How does a small binding domain hold a surface that is greasy in one spot and strongly positive in the next? Nonpolar side chains suit the first and acidic or flat aromatic ones the second, but a poorly placed charge or an ill-fitting bulky group can spoil either.

The target is a DUF1573 domain-containing protein from an uncultured Alistipes species, and the binder is a nanobody. All structures and binding verdicts here are computed, not measured, so whether any candidate really binds is unknown.

Target sequence: MRRRGPLAICCAALLFAGSCGRQQTAVPEQPVAVRTVTVTDSLLLRGGSDTIRLGRLHEGERARVGLQLRNGTDRPMVMLQHELTCGCIALEYDRRPVKPSEALSMQIDFDTRGLYGWQLKLFRLLPAGAREPLRIYVEAEVE
Starting nanobody sequence: EVQLVESGGGLVQAGGSLRLSCVASGINLEDSLLAWYRQPPGNERDWVATIFRKQTTYADSVKGRFTVSRDNAKNTLYLQMNSLEPEDTATYYCWDLGRDIWGQGTLVTVSS

Folding the sequences together gives this model.
Amino acid sequence: MRRRGPLAICCAALLFAGSCGRQQTAVPEQPVAVRTVTVTDSLLLRGGSDTIRLGRLHEGERARVGLQLRNGTDRPMVMLQHELTCGCIALEYDRRPVKPSEALSMQIDFDTRGLYGWQLKLFRLLPAGAREPLRIYVEAEVE
Amino acid sequence: EVQLVESGGGLVQAGGSLRLSCVASGINLEDSLLAWYRQPPGNERDWVATIFRKQTTYADSVKGRFTVSRDNAKNTLYLQMNSLEPEDTATYYCWDLGRDIWGQGTLVTVSS
């Protein structure tokens, strides 16, 4: 019995070999849990909050997670300052002004040493011109 | 009419210092979100420093060498540039980010 029928129906190898032979599923996904928050004029005026849930961590673990702050305004966005409420949280980001529709990439490090049980850690972000901070919560169960 | 005018550029030897000025008219700089940018020859404009009220931030390449400040009485933004390097050669611009108004620029050339 010949197996040629499915091959012929699968279109000529020439036409789809580029796409079929090159799986488009190879488009990289971001491998890290990346949270995106869009900064709008409404958020700058009234503030906002977001929670990043890390799930279960072992005490002594250092969790690293990305936060993308997308500039949803029609003006450059500048992150002038942040406020940490715990020495267990560290932030790393570029202070360059961010154009409309672009994003500020922020790295959040959560150090679980000496922490146990349910954890909810707050830090505040205050872009230039904001009337209220953006409040970011990092939630985890540390065992 | 809102205008920003830079001055103070020139030729300087490596290791030297310059102070740039950006004089504003038609706006009050005290509450303005302001930045210095520079455009090296043949390249795109690149961020140098930002000031808003009492807060300042700097690009890593200039941190510790450059200081941005504002004189509200003169309505003037300053960039003090110390320990200049040939890589600092560029046309320097001040920018009012909120109003999207740029100055015309002042050329800084740092010779070896």
């Amino acid at each position: 019995m010949r197996r040629r029928g499915p091959l012929a129906i699968c279109c000529a190898a020439l036409l789809f070999a580029g796409s079929c032979g090159r799986q488009q599923t190879a488009v990289p996904e971001q491998p890290v849990a990346v949270r995106t928050v869009t900064v709008t004029d409404s958020l700058l005026l009234r503030g906002g909050s977001d929670t990043i849930r890390l799930g279960r961590l072992h005490e002594g673990e250092r969790a690293r997670v990305g936060l993308q702050l997308r500039n949803g305004t029609d003006r450059p966005m500048v992150m002038l300052q942040h406020e940490l409420t715990c020495g267990c949280i560290a932030l790393e980001y570029d202070r360059r002004p961010v154009k409309p529709s672009e994003a500020l990439s922020m790295q959040i490090d959560f150090d679980t040493r000496g922490l146990y049980g349910w954890q909810l850690k707050l830090f505040r972000l205050l872009p230039a011109g904001a009337r209220e901070p953006l409040r970011i919560y990092v939630e985890a169960e540390v065992e | 009419e809102v205008q920003l005018v830079e001055s103070g550029g020139g030729l300087v030897q490596a290791g030297g210092s310059l102070r740039l000025s950006c004089v504003a008219s038609g706006i009050n700089l005290e509450d303005s979100l302001l930045a210095w940018y520079r455009q090296p020859p043949g390249n795109e404009r690149d961020w140098v420093a930002t000031i808003f009220r009492k807060q300042t931030t700097y690009a890593d390449s200039v941190k510790g060498r450059f200081t941005v400040s504002r004189d509200n009485a003169k309505n003037t933004l300053y960039l003090q540039m110390n320990s200049l390097e040939p890589e600092d050669t560029a046309t320097y611009y001040c920018w009012d980010l909120g109003r999207d108004i740029w100055g015309q620029g002042t050329l800084v050339t740092v010779s070896s």

Which residues meet at the start? The target offers Val78, Leu80, Ala128, Pro76 and Pro97, with Arg75, Arg95 and Arg96 close by. In the binder, Leu33 (CDR1) covers Val78 and Ala128, Phe52 (CDR2) covers Leu80, and Trp95 and Leu97 (CDR3) lie on the prolines. From the framework, Asp46 forms a salt bridge with Arg96, and Trp47 rests on Arg95, Arg96 and Pro97. Each candidate is compared with the parent sequence, the best design so far, and replaces it only if predicted to be better.

The first change is Gln55 to Ile, in CDR2. Gln55 hydrogen-bonds to the target's Gln81 and lies against it. Is it correct to say that this candidate outperforms the parent sequence in binding the target?

Prediction: Correct; it outperforms the parent and replaces it. Ile55 gives up the hydrogen bond but touches both Leu80 and Gln81. The likely reason is that a nonpolar side chain suits Leu80 better than an amide does.

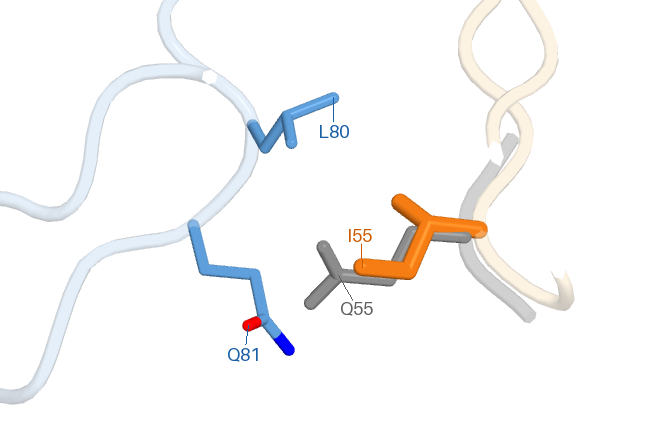
Close-up of Gln55 to Ile, with the old side chain in gray, the new one in orange and the target's Leu80 and Gln81 in blue. Here and below, any dashes link polar atoms that lie close in one sampled model; some don't hold up in repeat predictions, and the text doesn't count them.

Two changes come next: Phe52 to Tyr in CDR2 and Gly98 to Trp in CDR3. Phe52 covers the target's Leu80, while Gly98 has no lasting contact. How would you classify this candidate: affinity-enhancing, affinity-reducing or neutral?

Prediction: Affinity-enhancing; it becomes the parent sequence. Tyr52 stays on Leu80, Trp98 reaches Arg75, Ala128 and Gly129, and the binder's Tyr37 now meets Pro97. The broad new aromatic surface probably helps, though the two changes are not separated.

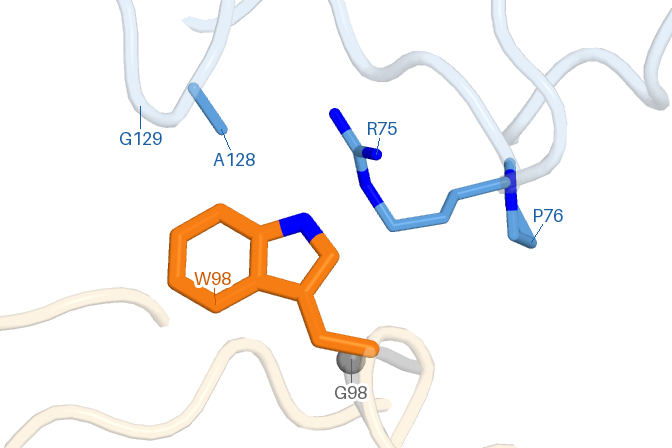
Close-up of Gly98 to Trp beside the target's Arg75, Pro76, Ala128 and Gly129.

Now consider Asn28 to Thr in CDR1 with Lys54 to Glu in CDR2. Neither original residue holds a lasting contact with the target. Would this pair be considered affinity-maturing?

Prediction: No, affinity stays flat, and the parent sequence stands. Thr28 and Glu54 also lack lasting contacts, although the binder's Tyr52 picks up the target's Gly129. Both changes probably lie too far out to matter much.

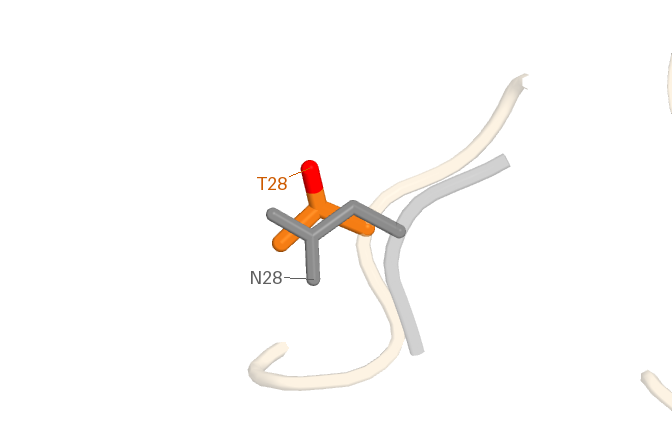
Close-up of Asn28 to Thr, with no target residue near enough to be drawn.

Glu30 to Lys, in CDR1, swaps a negative charge for a positive one. Glu30 has no lasting contact with the target. Is this candidate a gain or a loss for binding?

Prediction: Seemingly neither; a wash. Lys30 makes no lasting contact either, though Tyr52 again touches the target's Gly129. Even a full charge reversal seems to count for little where nothing is in reach.

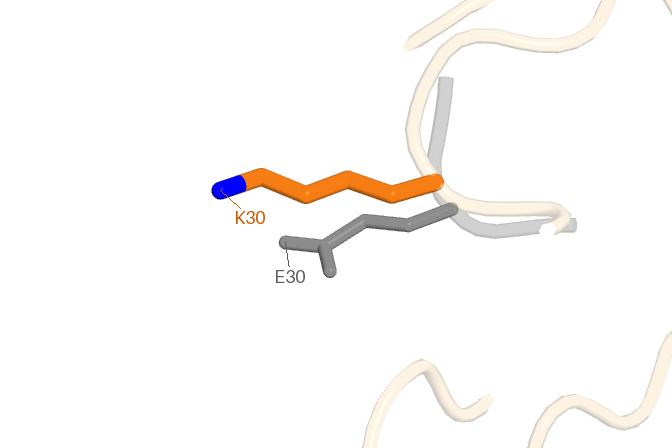
Close-up of Glu30 to Lys, with no target residue near enough to be drawn.

The next candidate combines Leu33 to Lys in CDR1 with Ile55 to Leu in CDR2. Leu33 covers the target's Val78 and Ala128; Ile55 covers Leu80 and Gln81. If it were built, would it beat the parent sequence?

Prediction: Probably not; it would fall far short. The model gives no reliable placement, so new contacts cannot be read. A positive charge facing nonpolar Val78 and Ala128 is a plausible cause, but the share due to Leu55 is unknown.

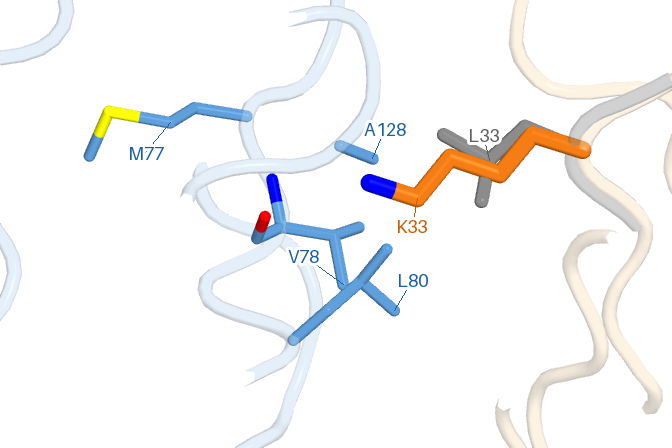
Close-up of Leu33 to Lys, laid onto the earlier design's pose, near the target's Met77, Val78, Leu80 and Ala128.

Two CDR2 changes follow: Tyr52 to Phe and Thr57 to Asp. Tyr52 covers the target's Leu80, and Thr57 lies against Arg95. Is it correct to say that this candidate outperforms the parent sequence?

Prediction: Incorrect; it underperforms. Phe52 keeps Leu80, and Asp57 stays by Arg95 and adds a salt bridge to it. The contacts therefore don't explain the drop, and a new salt bridge evidently doesn't guarantee a better prediction.

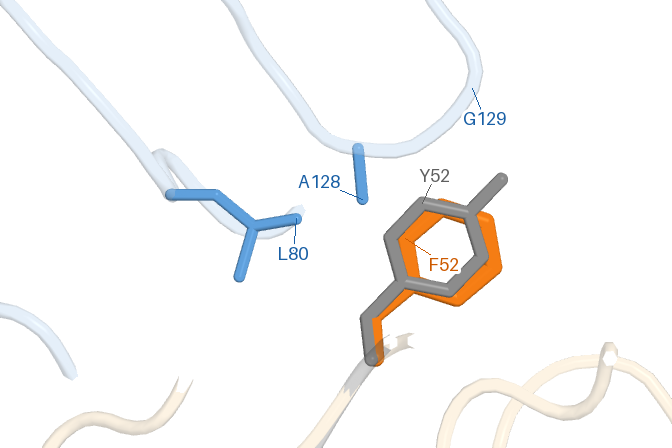
Close-up of Tyr52 to Phe near the target's Leu80, Ala128 and Gly129.

CDR2 changes again, with Ile55 to Asp and Thr57 to Trp. Ile55 touches the target's Leu80 and Gln81, and Thr57 touches Arg95. Is this candidate affinity-enhancing, affinity-reducing or neutral?

Prediction: Strongly affinity-reducing. No dependable pose emerges, so the new contacts are unknown. An acid in place of Ile55 probably suits Leu80 badly, while the effect of the much larger Trp57 can't be separated out.

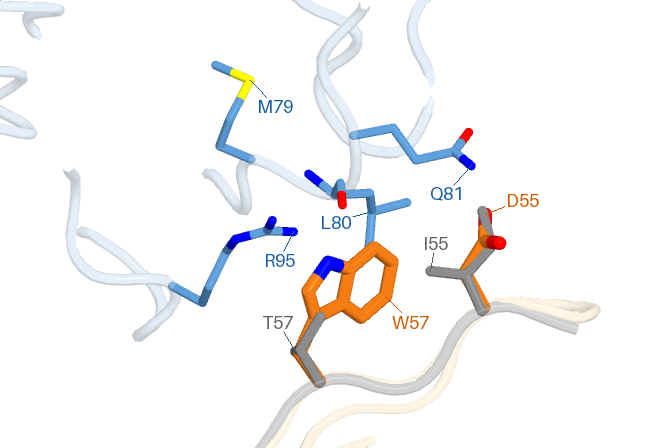
Close-up of Ile55 to Asp and Thr57 to Trp, laid onto the earlier design's pose, near the target's Met79, Leu80, Gln81 and Arg95.

This candidate pairs Tyr52 to Arg in CDR2 with Leu97 to Phe in CDR3. Tyr52 covers the target's Leu80, and Leu97 lies on Pro76 and Pro97. Would these changes mature affinity?

Prediction: No, they erode it badly. The pose is too uncertain to list contacts. Arg52 would bring a positive charge to nonpolar Leu80 on a surface already rich in arginine, a likely handicap; the part played by Phe97 stays open.

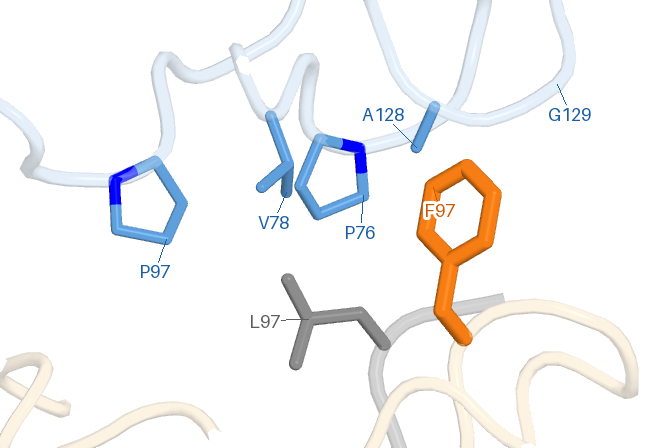
Close-up of Leu97 to Phe near the target's Pro76, Val78, Pro97, Ala128 and Gly129.

Next come Thr50 to Gln and Thr57 to Gly, both in CDR2. Thr50 only grazes the target's Val78 and Pro97, while Thr57 rests on Arg95. Gain or loss?

Prediction: Seemingly a loss, and a large one. Gln50 meets Val78 and Pro97 more fully and hydrogen-bonds to the backbone of Arg95, but Gly57 has only a faint touch on Arg95. Tyr37 loses Pro97, and Asp46 loses its salt bridge with Arg96. Those losses probably outweigh what Gln50 gains.

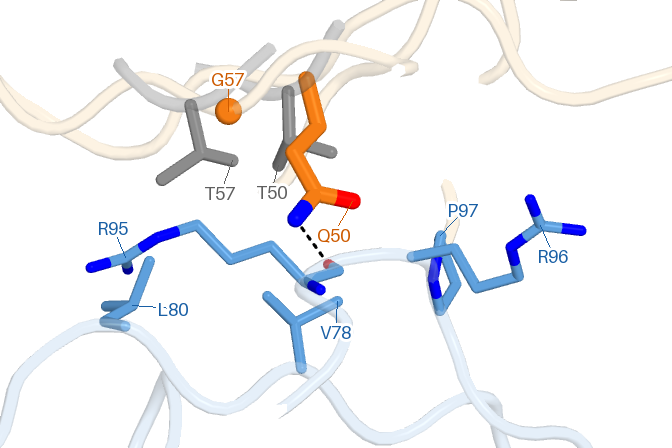
Close-up of Thr50 to Gln and Thr57 to Gly near the target's Val78, Leu80, Arg95, Arg96 and Pro97.

Leu33 to Phe in CDR1 now joins Ile55 to Val in CDR2. Leu33 covers the target's Val78 and Ala128, and Ile55 covers Leu80 and Gln81. Were it built, would this candidate beat the parent sequence?

Prediction: Probably not; it would fall far short. Phe33 keeps both partners and adds Leu80, and Val55 keeps its own, yet Tyr37 loses Pro97. Phe33 may be too large to sit here without disturbing its surroundings, but the pair leaves that unproven.

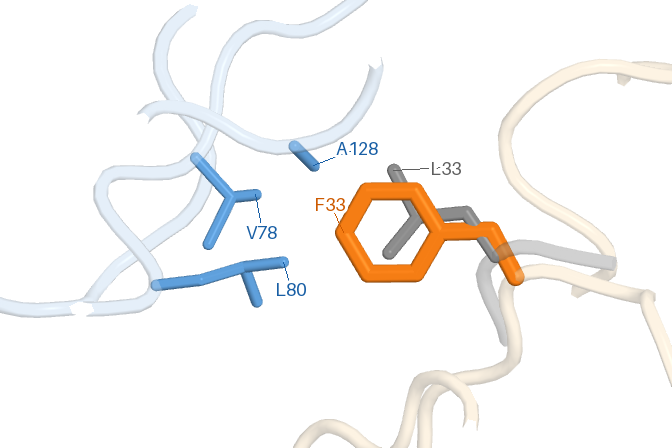
Close-up of Leu33 to Phe near the target's Val78, Leu80 and Ala128.

Two acids enter CDR2 through Thr50 to Glu and Thr57 to Asp. Thr50 has slight contact with the target's Val78 and Pro97, and Thr57 lies on Arg95. Is it correct to say that this candidate outperforms the parent sequence?

Prediction: Incorrect; it underperforms by a wide margin. No trustworthy pose shows where the acids go. Arginines are nearby, but the closest neighbors of position 50 are nonpolar, so a charge there is probably costly.

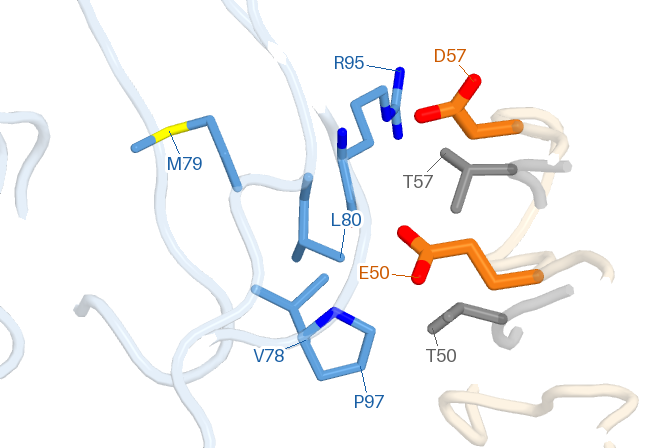
Close-up of Thr50 to Glu and Thr57 to Asp near the target's Val78, Met79, Leu80, Arg95 and Pro97.

The following candidate carries Leu33 to Asn in CDR1 and Thr50 to Ser in CDR2. Leu33 covers the target's Val78 and Ala128; Thr50 lightly meets Val78 and Pro97. How would you classify it?

Prediction: Strongly affinity-reducing. Its contacts can't be assigned with confidence. Polar Asn33 is a poor match for Val78 and Ala128, which may account for much of the fall, though Ser50 changes at the same time.

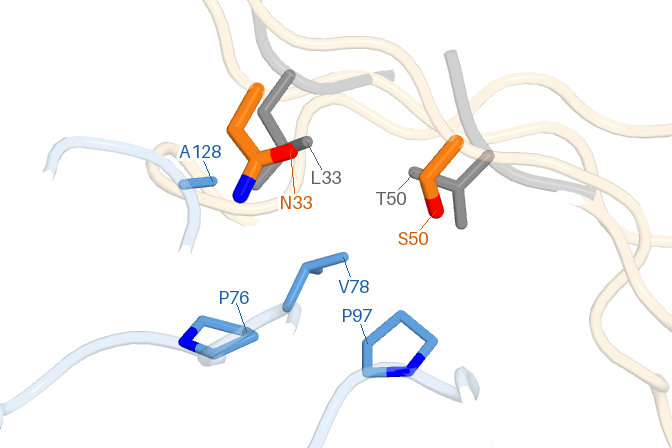
Close-up of Leu33 to Asn and Thr50 to Ser near the target's Pro76, Val78, Pro97 and Ala128.

Two leucines become methionines: Leu33 to Met in CDR1 and Leu97 to Met in CDR3. Leu33 touches the target's Val78 and Ala128, and Leu97 touches Pro76 and Pro97. Is this an affinity-maturing pair?

Prediction: No, it erodes affinity severely. Both methionines keep their predecessors' contacts, and the only listed loss is Tyr37 leaving Pro97. That seems too little to explain so large a drop.

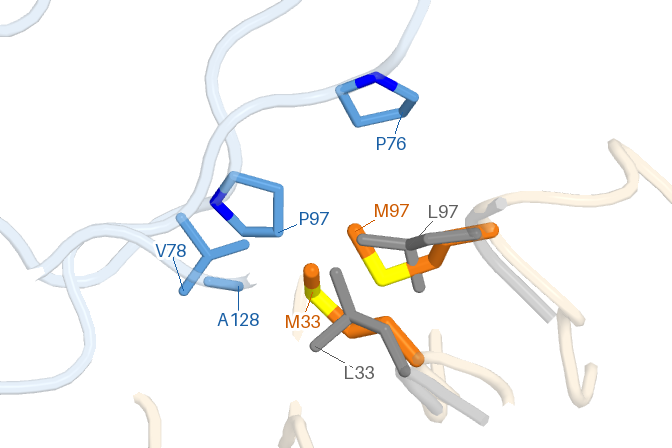
Close-up of Leu33 to Met and Leu97 to Met near the target's Pro76, Val78, Pro97 and Ala128.

Ser32 to Ala, in CDR1, stands alone. Ser32 has no lasting contact with the target. Gain or loss?

Prediction: Seemingly neither; a wash. Ala32 makes no lasting contact either, so removing a small hydroxyl here probably leaves the interface as it was.

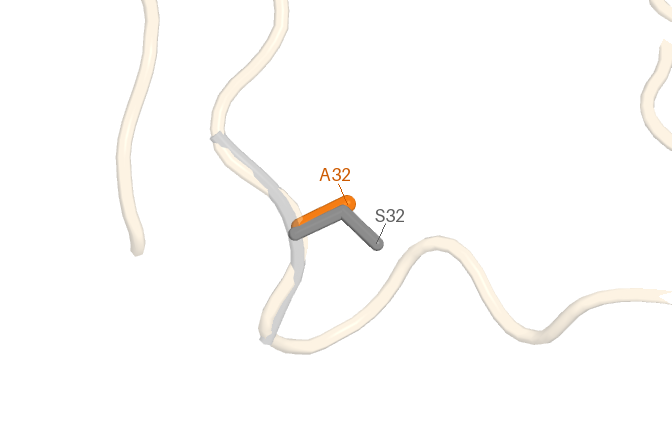
Close-up of Ser32 to Ala, with no target residue near enough to be drawn.

Here Thr50 to Trp in CDR2 meets Trp98 to Asn in CDR3. Thr50 only skims the target's Val78 and Pro97, while Trp98 covers Arg75, Ala128 and Gly129. If built, would this candidate beat the parent sequence?

Prediction: Probably not; it would fall short. Trp50 gains Val78, Leu80, Arg95 and Pro97, plus a hydrogen bond to the backbone of Arg95, but Asn98 holds nothing and the whole pose shifts. Leu97 gains Ala128. The binder's Asp100 meets Arg75 but also nears the target's Asp74, a like charge. Tyr37 loses Pro97, Trp47 loses Arg95, and Asp46 loses its salt bridge with Arg96. One large side chain probably can't repay all that.

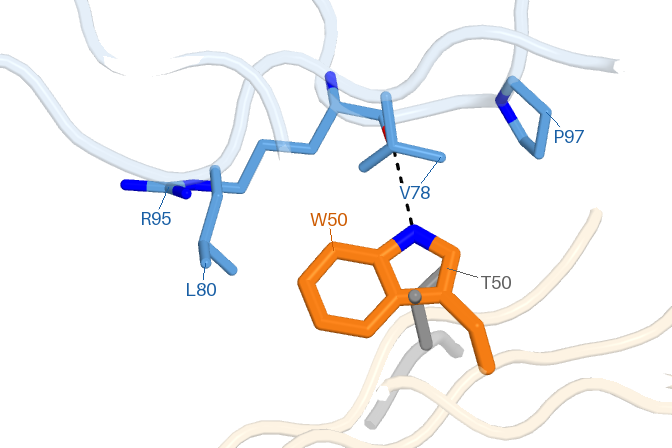
Close-up of Thr50 to Trp near the target's Val78, Leu80, Arg95 and Pro97.

Asn28 to Thr in CDR1 returns, now with Thr57 to Leu in CDR2. Asn28 has no lasting contact, and Thr57 rests on the target's Arg95. Does this candidate outperform the parent sequence?

Prediction: Correct; it does, and it becomes the parent. Leu57 keeps Arg95 and adds Leu80, while Thr28 still touches nothing lasting. The added nonpolar contact is the likelier source of the gain, though Leu57 is not tested alone.

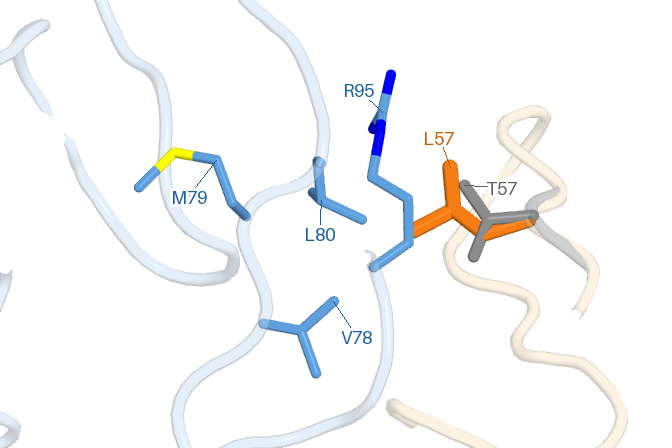
Close-up of Thr57 to Leu near the target's Val78, Met79, Leu80 and Arg95.

Asp31 to Asn and Ser32 to Ala are both in CDR1, and neither original residue has a lasting target contact. Enhancing, reducing or neutral?

Prediction: Neutral. Asn31 and Ala32 make no lasting contacts either, so losing one negative charge and one hydroxyl probably has little to act on.

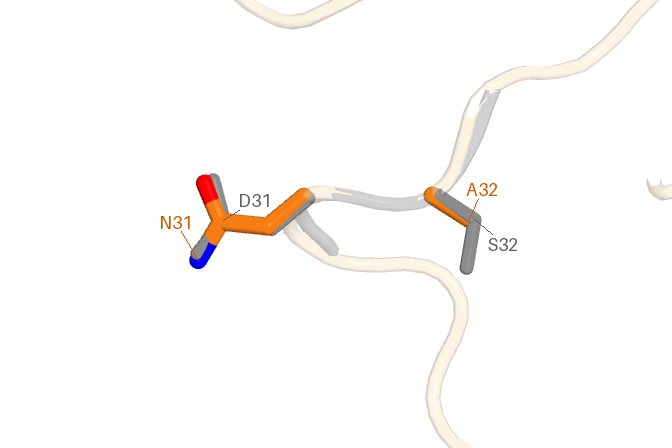
Close-up of Asp31 to Asn and Ser32 to Ala, with no target residue near enough to be drawn.

Thr50 to Glu now comes with Ile55 to Val, both in CDR2. Thr50 lightly meets the target's Val78 and Pro97; Ile55 covers Leu80 and Gln81. Would this pair mature affinity?

Prediction: No, it erodes affinity heavily. The pose is again unreliable, so contacts can't be compared. A charge beside Val78 and Pro97 is the likelier problem, with the effect of Val55 unresolved.

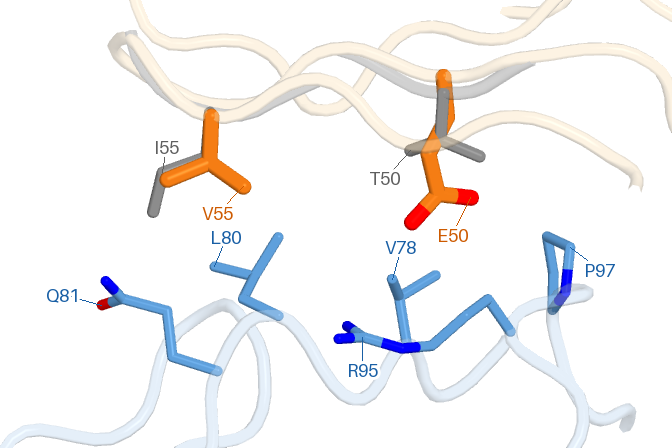
Close-up of Thr50 to Glu and Ile55 to Val, laid onto the earlier design's pose, near the target's Val78, Leu80, Gln81, Arg95 and Pro97.

Which design is predicted to be best overall? It is the parent sequence carrying Thr28, Tyr52, Ile55, Leu57 and Trp98, computed to be far better than the start.

Final nanobody sequence: EVQLVESGGGLVQAGGSLRLSCVASGITLEDSLLAWYRQPPGNERDWVATIYRKITLYADSVKGRFTVSRDNAKNTLYLQMNSLEPEDTATYYCWDLWRDIWGQGTLVTVSS

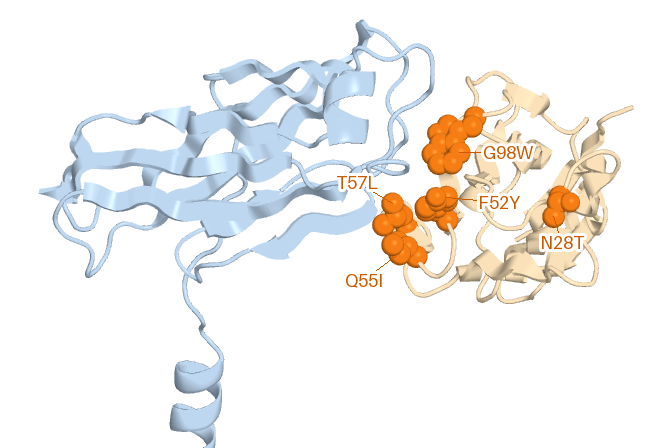
The whole final complex, with the target in pale blue, the binder in pale orange and the side chains that differ from the start as orange spheres.

What, then, does this target want from a binder?

Prediction: The models favor a nonpolar center with aromatic and acidic support. Position 55 wants Ile, the one contact gain shown by a single change; Leu, Val and Asp there appear only in losing pairs. Leu57 seems to extend the cover over Leu80, whereas Asp, Gly and Trp at 57 all come in losing pairs. Leu33 and Leu97 look worth keeping, since every tested replacement falls far short, but always alongside another change. Position 50 is best left as Thr on the same evidence.

Aromatic residues appear to suit position 52, over Leu80, and position 98, by Arg75, Ala128 and Gly129. Trp47 and Trp95 keep their contacts throughout the final model, as does Asp46 in its salt bridge with Arg96; none of the three is ever varied, so their importance is inferred from contacts alone. The predictions advise against placing charges at 33, 50, 52 or 55, and against counting on an extra salt bridge at 57. Changes at 30 and 32, and the tested pairs involving 28, 31 and 54, leave the prediction flat when no contacting residue changes with them, so effort is better spent where the binder touches the target.